The target is a YcaO domain-containing protein from Actinomycetes.

Target sequence, possibly a single domain of the protein: MTEGTGRRPEVDLASGVEDVTLSILEWLGEQGVRAMIRVDAERMRDGQPAWTFAASGGPLDGGMRADGASVAECMGRALLRMREAGLAVPF

Starting nanobody, numbered sequentially rather than by an antibody scheme: QVQLVESGGGMVQPGGSLRLSCAASGFKFGLFDMSWVRRAPGKGPEWVSTIDFSGSSTYYADSVKGRFTISRDNAKNTLYLQMNSLKPEDTALYYCARVDYDVDRGGDPLYWGQGTQVTVSS

Every structure and every effect on binding described here comes from computation, not measurement.

## Variant 1: Y101S

Problem: The starting design is the first parent. What does Y101S, in its CDR3 loop, do?

Solution: It gives a poorer predicted binder. Y101 lies against target G63, M64 and R65, and its backbone hydrogen-bonds to that of target G62. With serine, the nanobody cannot be placed reliably. Serine has the same backbone groups, so the missing ring is the likely cause.

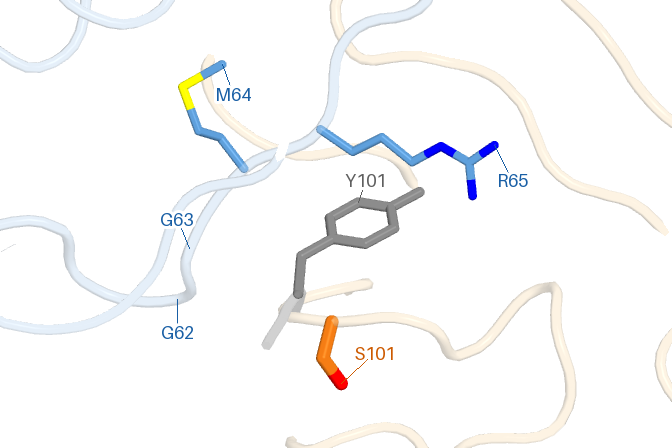
Y101S laid onto the parent's pose near target G62 to R65, with the old side chain gray, the new one orange and target residues blue. Dashes in these pictures mark polar contacts in a single prediction; the discussion ignores those that don't recur across predictions.

## Variant 2: R98K+D102T

Problem: How does the CDR3 pair R98K+D102T fare?

Solution: This variant is a poorer predicted binder. In the parent, R98 only grazes target D61 and G62, while D102 forms a salt bridge with target R34. The variant's pose is uncertain. Neutral threonine cannot replace that charge pairing, though either mutation could be responsible.

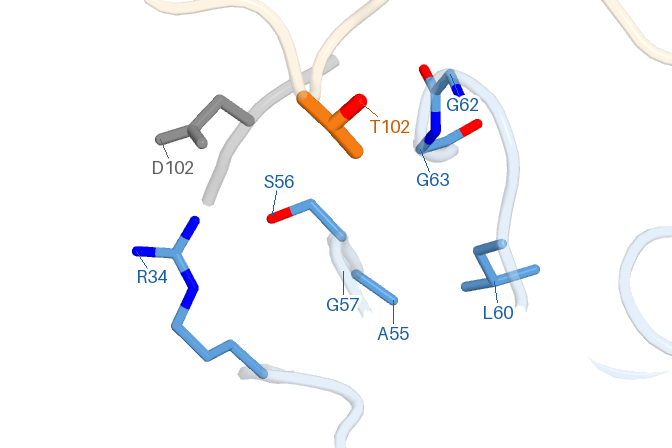
D102T laid onto the parent's pose, near target residues including R34, S56 and G62.

## Variant 3: D100N+Y101F

Problem: What comes of changing neighbors in CDR3 with D100N+Y101F?

Solution: The result is a poorer predicted binder. D100 rests on target G62, and Y101 runs along target G62 to R65. The mutations remove a charge and a hydroxyl while largely preserving shape, yet no dependable pose emerges to show which loss matters.

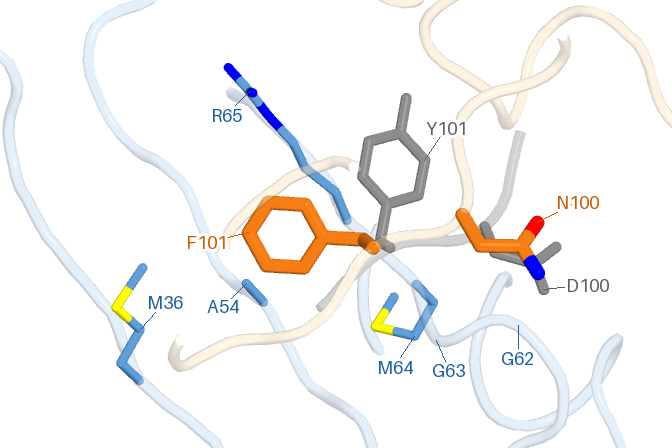
D100N+Y101F beside target M36, A54 and G62 to R65.

## Variant 4: F32R

Problem: Does F32R, in CDR1, help or hurt?

Solution: It hurts, making a poorer predicted binder. F32 sits against target D61 and G62. Arginine could in principle pair with that aspartate, but the variant has no clear placement. A flat, nonpolar ring may suit this loop better than a flexible, charged chain.

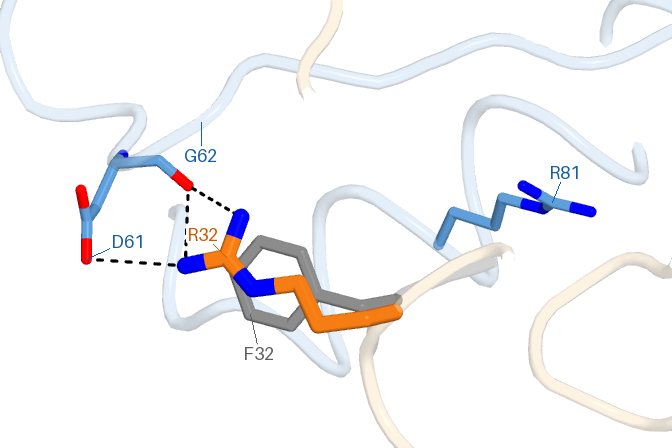
F32R with target D61, G62 and R81.

## Variant 5: R98Q

Problem: What happens with R98Q, at the base of CDR3?

Solution: The nanobody becomes a poorer predicted binder. R98 merely brushes target D61 and G62, and the variant yields no trustworthy pose, so the contacts explain little. Arginine may help hold CDR3 in shape.

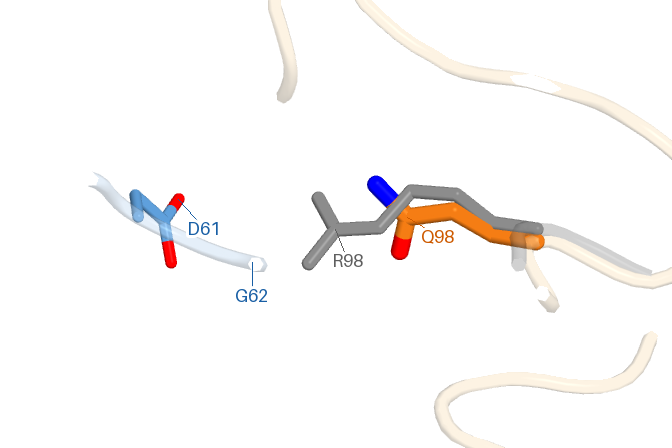
R98Q laid onto the parent's pose, near target D61 and G62.

## Variant 6: F53W+Y101W

Problem: What is the effect of F53W+Y101W, which puts tryptophan in CDR2 and CDR3?

Solution: The variant is a better predicted binder and becomes the parent. F53 leans on target R81, whereas W53 also reaches target L80 and E84. W101 keeps the tyrosine's contacts with target G62 to R65, including the backbone hydrogen bond. Elsewhere, binder D102 gains a hydrogen bond to target S56, and binder D33 loses its salt bridge with target R81.

The larger rings plausibly cover more surface, but this variant cannot divide the credit between them.

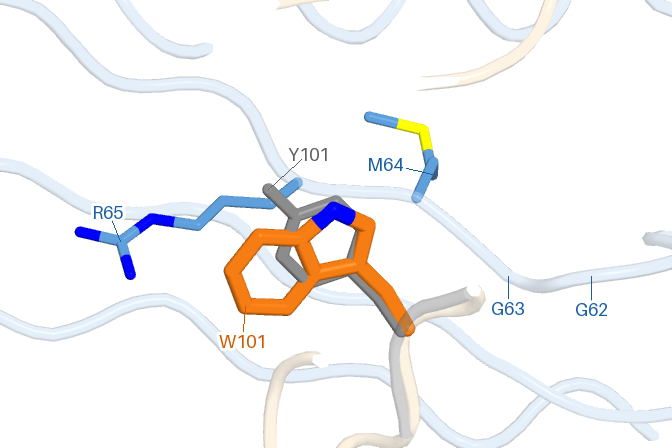
Y101W against target G62, G63, M64 and R65.

## Variant 7: T58I+D108E

Problem: How does the new parent respond to T58I+D108E, in CDR2 and CDR3 respectively?

Solution: A better predicted binder results, and both mutations carry forward. Neither position makes lasting contact with the target before or after, and binder W53 loses its contact with target E84. The contacts do not explain the gain; an effect on loop shape is one possibility.

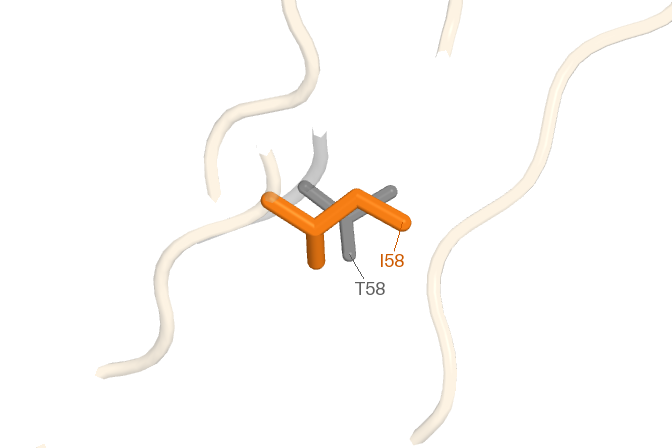
T58I, with no target residue close enough to draw.

## Variant 8: S57Y

Problem: What does S57Y do in CDR2?

Solution: It makes a better predicted binder, which takes over as parent. S57 has no consistent contact with the target. Y57 lies against target P49, D67 and R77 and hydrogen-bonds to target E73, while binder Y59 gains a hydrogen bond to target D67. Tyrosine appears to span a gap that serine cannot, offering a ring for packing and a hydroxyl at the far end.

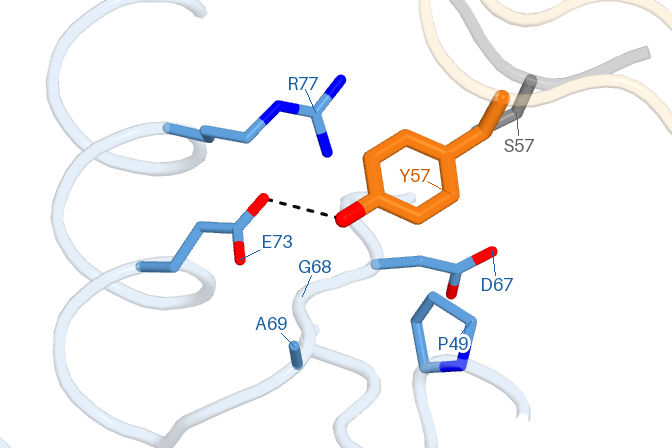
S57Y among target P49, D67, G68, A69, E73 and R77.

## Variant 9: W53Y+D100N

Problem: How does W53Y+D100N, spanning CDR2 and CDR3, compare with the parent?

Solution: It is a far poorer predicted binder. In this parent, W53 touches target R65 and A66 on a strand and R77 and R81 on a helix. Y53 retains only R81, and binder S54 loses its hydrogen bond to target R77. N100 rests on target G62 just as D100 does. The contacts point toward position 53, although the pair alone cannot prove it.

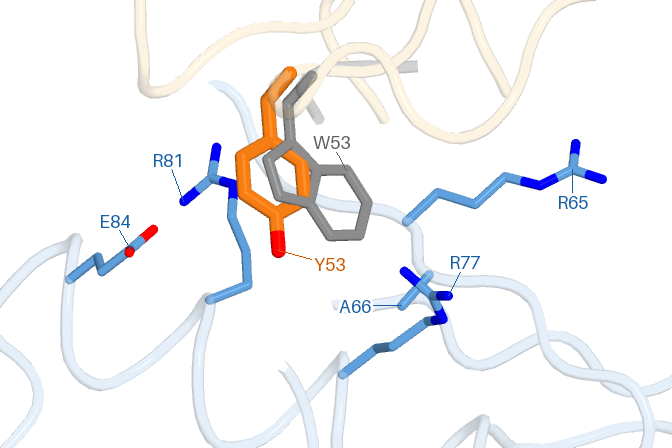
W53Y with target R65, A66, R77, R81 and E84.

## Variant 10: W101M

Problem: What follows when W101M puts a flexible, nonpolar chain in CDR3?

Solution: The variant is a poorer predicted binder. M101 preserves the backbone bond to target G62 and the packing along G63 to R65, and even reaches target A54. However, binder D102 loses its salt bridge with target R34. A broad, rigid ring may help position the neighboring residues in a way methionine does not.

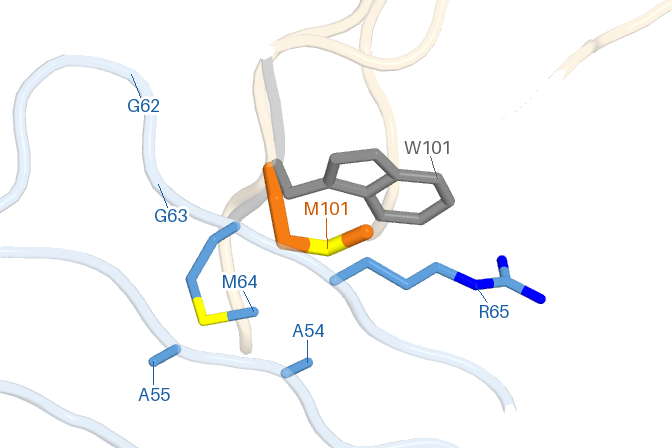
W101M near target A54, A55 and G62 to R65.

## Variant 11: Y57F+W101F

Problem: What about phenylalanine in both CDR2 and CDR3, through Y57F+W101F?

Solution: This is a far poorer predicted binder, with no reliable pose. Phenylalanine lacks the hydroxyl that lets Y57 hydrogen-bond to target E73, and it offers less surface than W101 to target G63, M64 and R65. Either loss, or both, could underlie the drop.

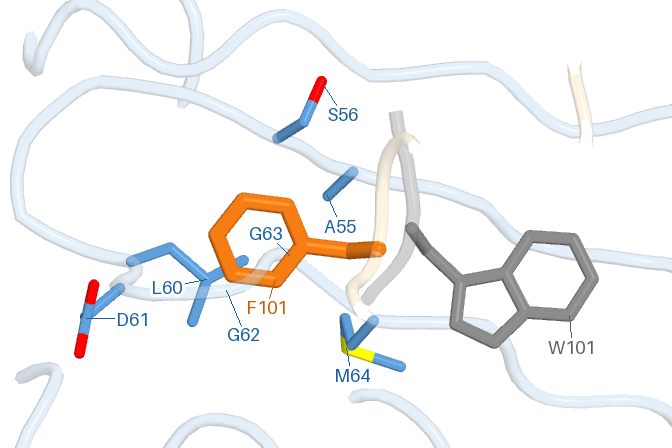
W101F laid onto the parent's pose, near target A55, S56 and L60 to M64.

## Variant 12: D102Q

Problem: Does D102Q, in CDR3, help or hurt?

Solution: Glutamine leaves the nanobody a poorer predicted binder. D102 makes a salt bridge with target R34 and a hydrogen bond to target S56, while Q102 only skims S56. The site seems to prefer a short, negatively charged side chain to a longer, neutral one.

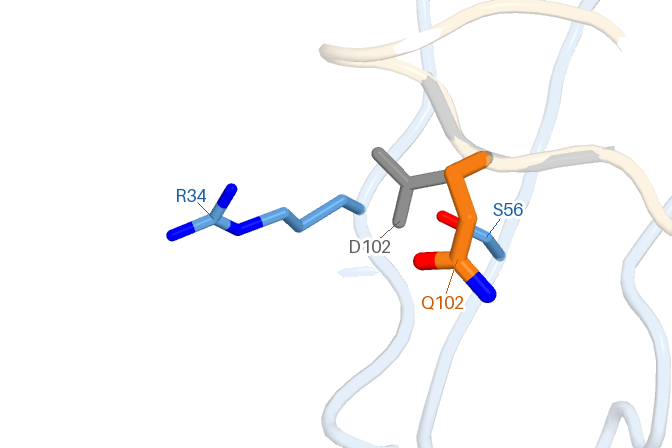
D102Q beside target R34 and S56.

## Variant 13: W101F

Problem: What does the CDR3 mutation W101F do by itself?

Solution: It produces a poorer predicted binder. F101 keeps the backbone bond to target G62 and touches the same target residues, G63 to R65, so the difference may lie in how fully the ring covers them. The drop is smaller than with Y57F+W101F, suggesting that losing the Y57 hydroxyl adds to the cost there.

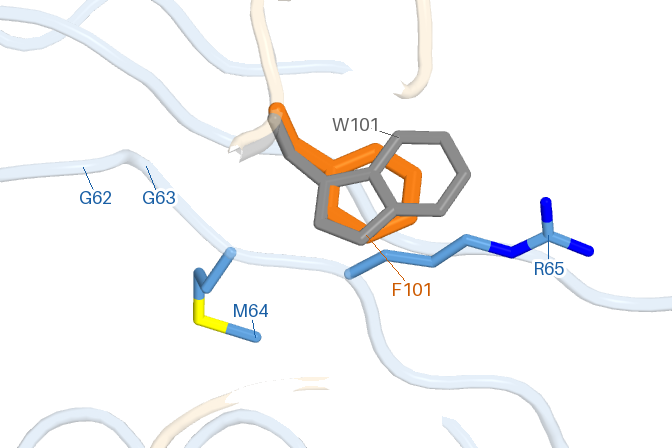
W101F against target G62, G63, M64 and R65.

## Variant 14: W53Y

Problem: How does the CDR2 mutation W53Y fare alone?

Solution: The outcome is a far poorer predicted binder. Y53 keeps target R81 but gives up R65, A66 and R77. The losses spread: binder L31 stops packing against target R81, and the hydrogen bonds from binder S54 to target R77 and from binder Y57 to target E73 disappear.

W53Y is thus enough for a large drop without D100N. Tryptophan probably bridges strand and helix while keeping its neighbors in place.

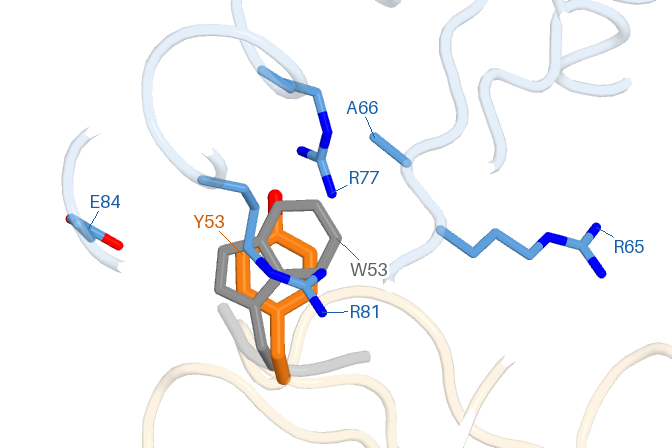
W53Y among target R65, A66, R77, R81 and E84.

## Variant 15: Y57T+W101Y

Problem: Where does Y57T+W101Y lead, with threonine in CDR2 and the original tyrosine back in CDR3?

Solution: It leads to a poorer predicted binder. T57 just brushes target R77, giving up the tyrosine's contacts with target P49, D67 and E73. Y101 keeps the contacts of W101. The pose shifts, bringing binder F32 against target D61 and binder W53 against target L80 and E84. Meanwhile, target R77 loses its salt bridge with binder D52 and its hydrogen bond with binder S54. The new packing apparently fails to compensate, though neither mutation can be singled out.

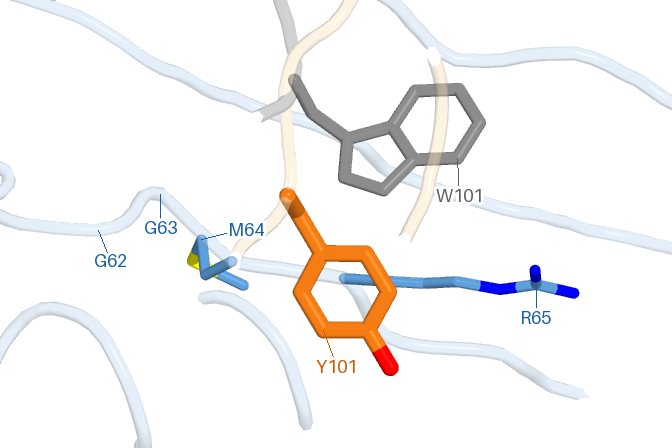
W101Y with target G62, G63, M64 and R65.

## Variant 16: Y57P+R98K

Problem: What is the effect of Y57P+R98K, in CDR2 and at the base of CDR3?

Solution: The pair makes a poorer predicted binder. P57 keeps none of the tyrosine's contacts with target P49, D67, E73 and R77, and binder Y59 loses its hydrogen bond to target D67. K98 also drops the arginine's faint contact with target G62. Losing the tyrosine looks like the larger cost, but the effects are not separated.

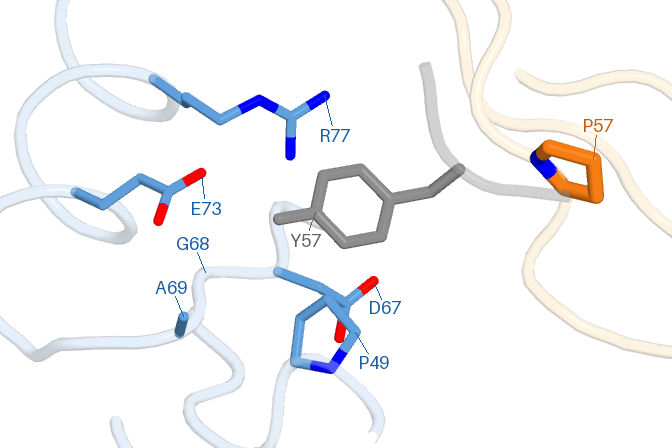
Y57P near target P49, D67, G68, A69, E73 and R77.

## The resulting design

The best design is variant 8, which carries F53W+S57Y+T58I+Y101W+D108E. It is a far better predicted binder than the starting nanobody, and its interface is modelled with confidence.

Its sequence: QVQLVESGGGMVQPGGSLRLSCAASGFKFGLFDMSWVRRAPGKGPEWVSTIDWSGSYIYYADSVKGRFTISRDNAKNTLYLQMNSLKPEDTALYYCARVDWDVDRGGEPLYWGQGTQVTVSS

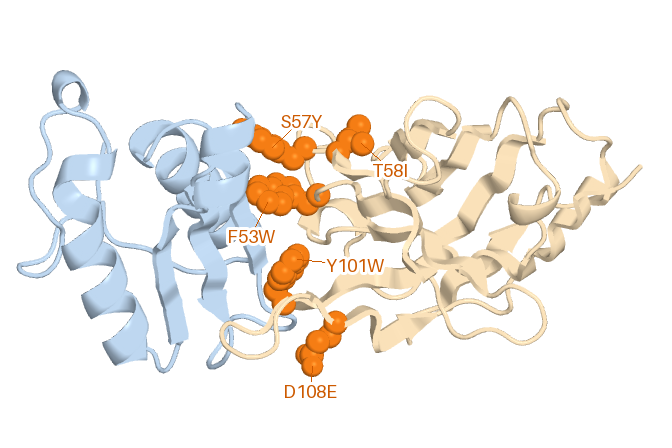
The final complex, with the target pale blue, the binder pale orange and the side chains that differ from the start as orange spheres.

## What this target wants

In CDR2, the predictions favor large aromatic side chains. Tryptophan at binder position 53 spans the target's R65 and A66 strand and its R77 and R81 helix. Tyrosine at 57 combines packing against target P49, D67 and R77 with a hydrogen bond to target E73. Polar residues support them: binder D52 and S54 engage target R77, and binder Y59 engages target D67.

In CDR3, they favor tryptophan at 101, lying along target G63 to R65 with its backbone bonded to target G62, and aspartate at 102, facing target R34 and S56. Binder D104 also pairs with target R34, and nonpolar V103 sits against target R34, M36, A54 and A55. In CDR1, L31 meets the target helix at R81, E84 and A85, while F32 covers target G62. Positions 31, 52, 54, 59, 103 and 104 are never mutated, so their roles rest on modelled contacts alone.

The predictions argue against smaller side chains at binder positions 53 and 101, even aromatic ones, and against giving up the tyrosine at 57, neutralizing 102 or putting arginine at 32. They also favor keeping binder R98, however little of the target it touches.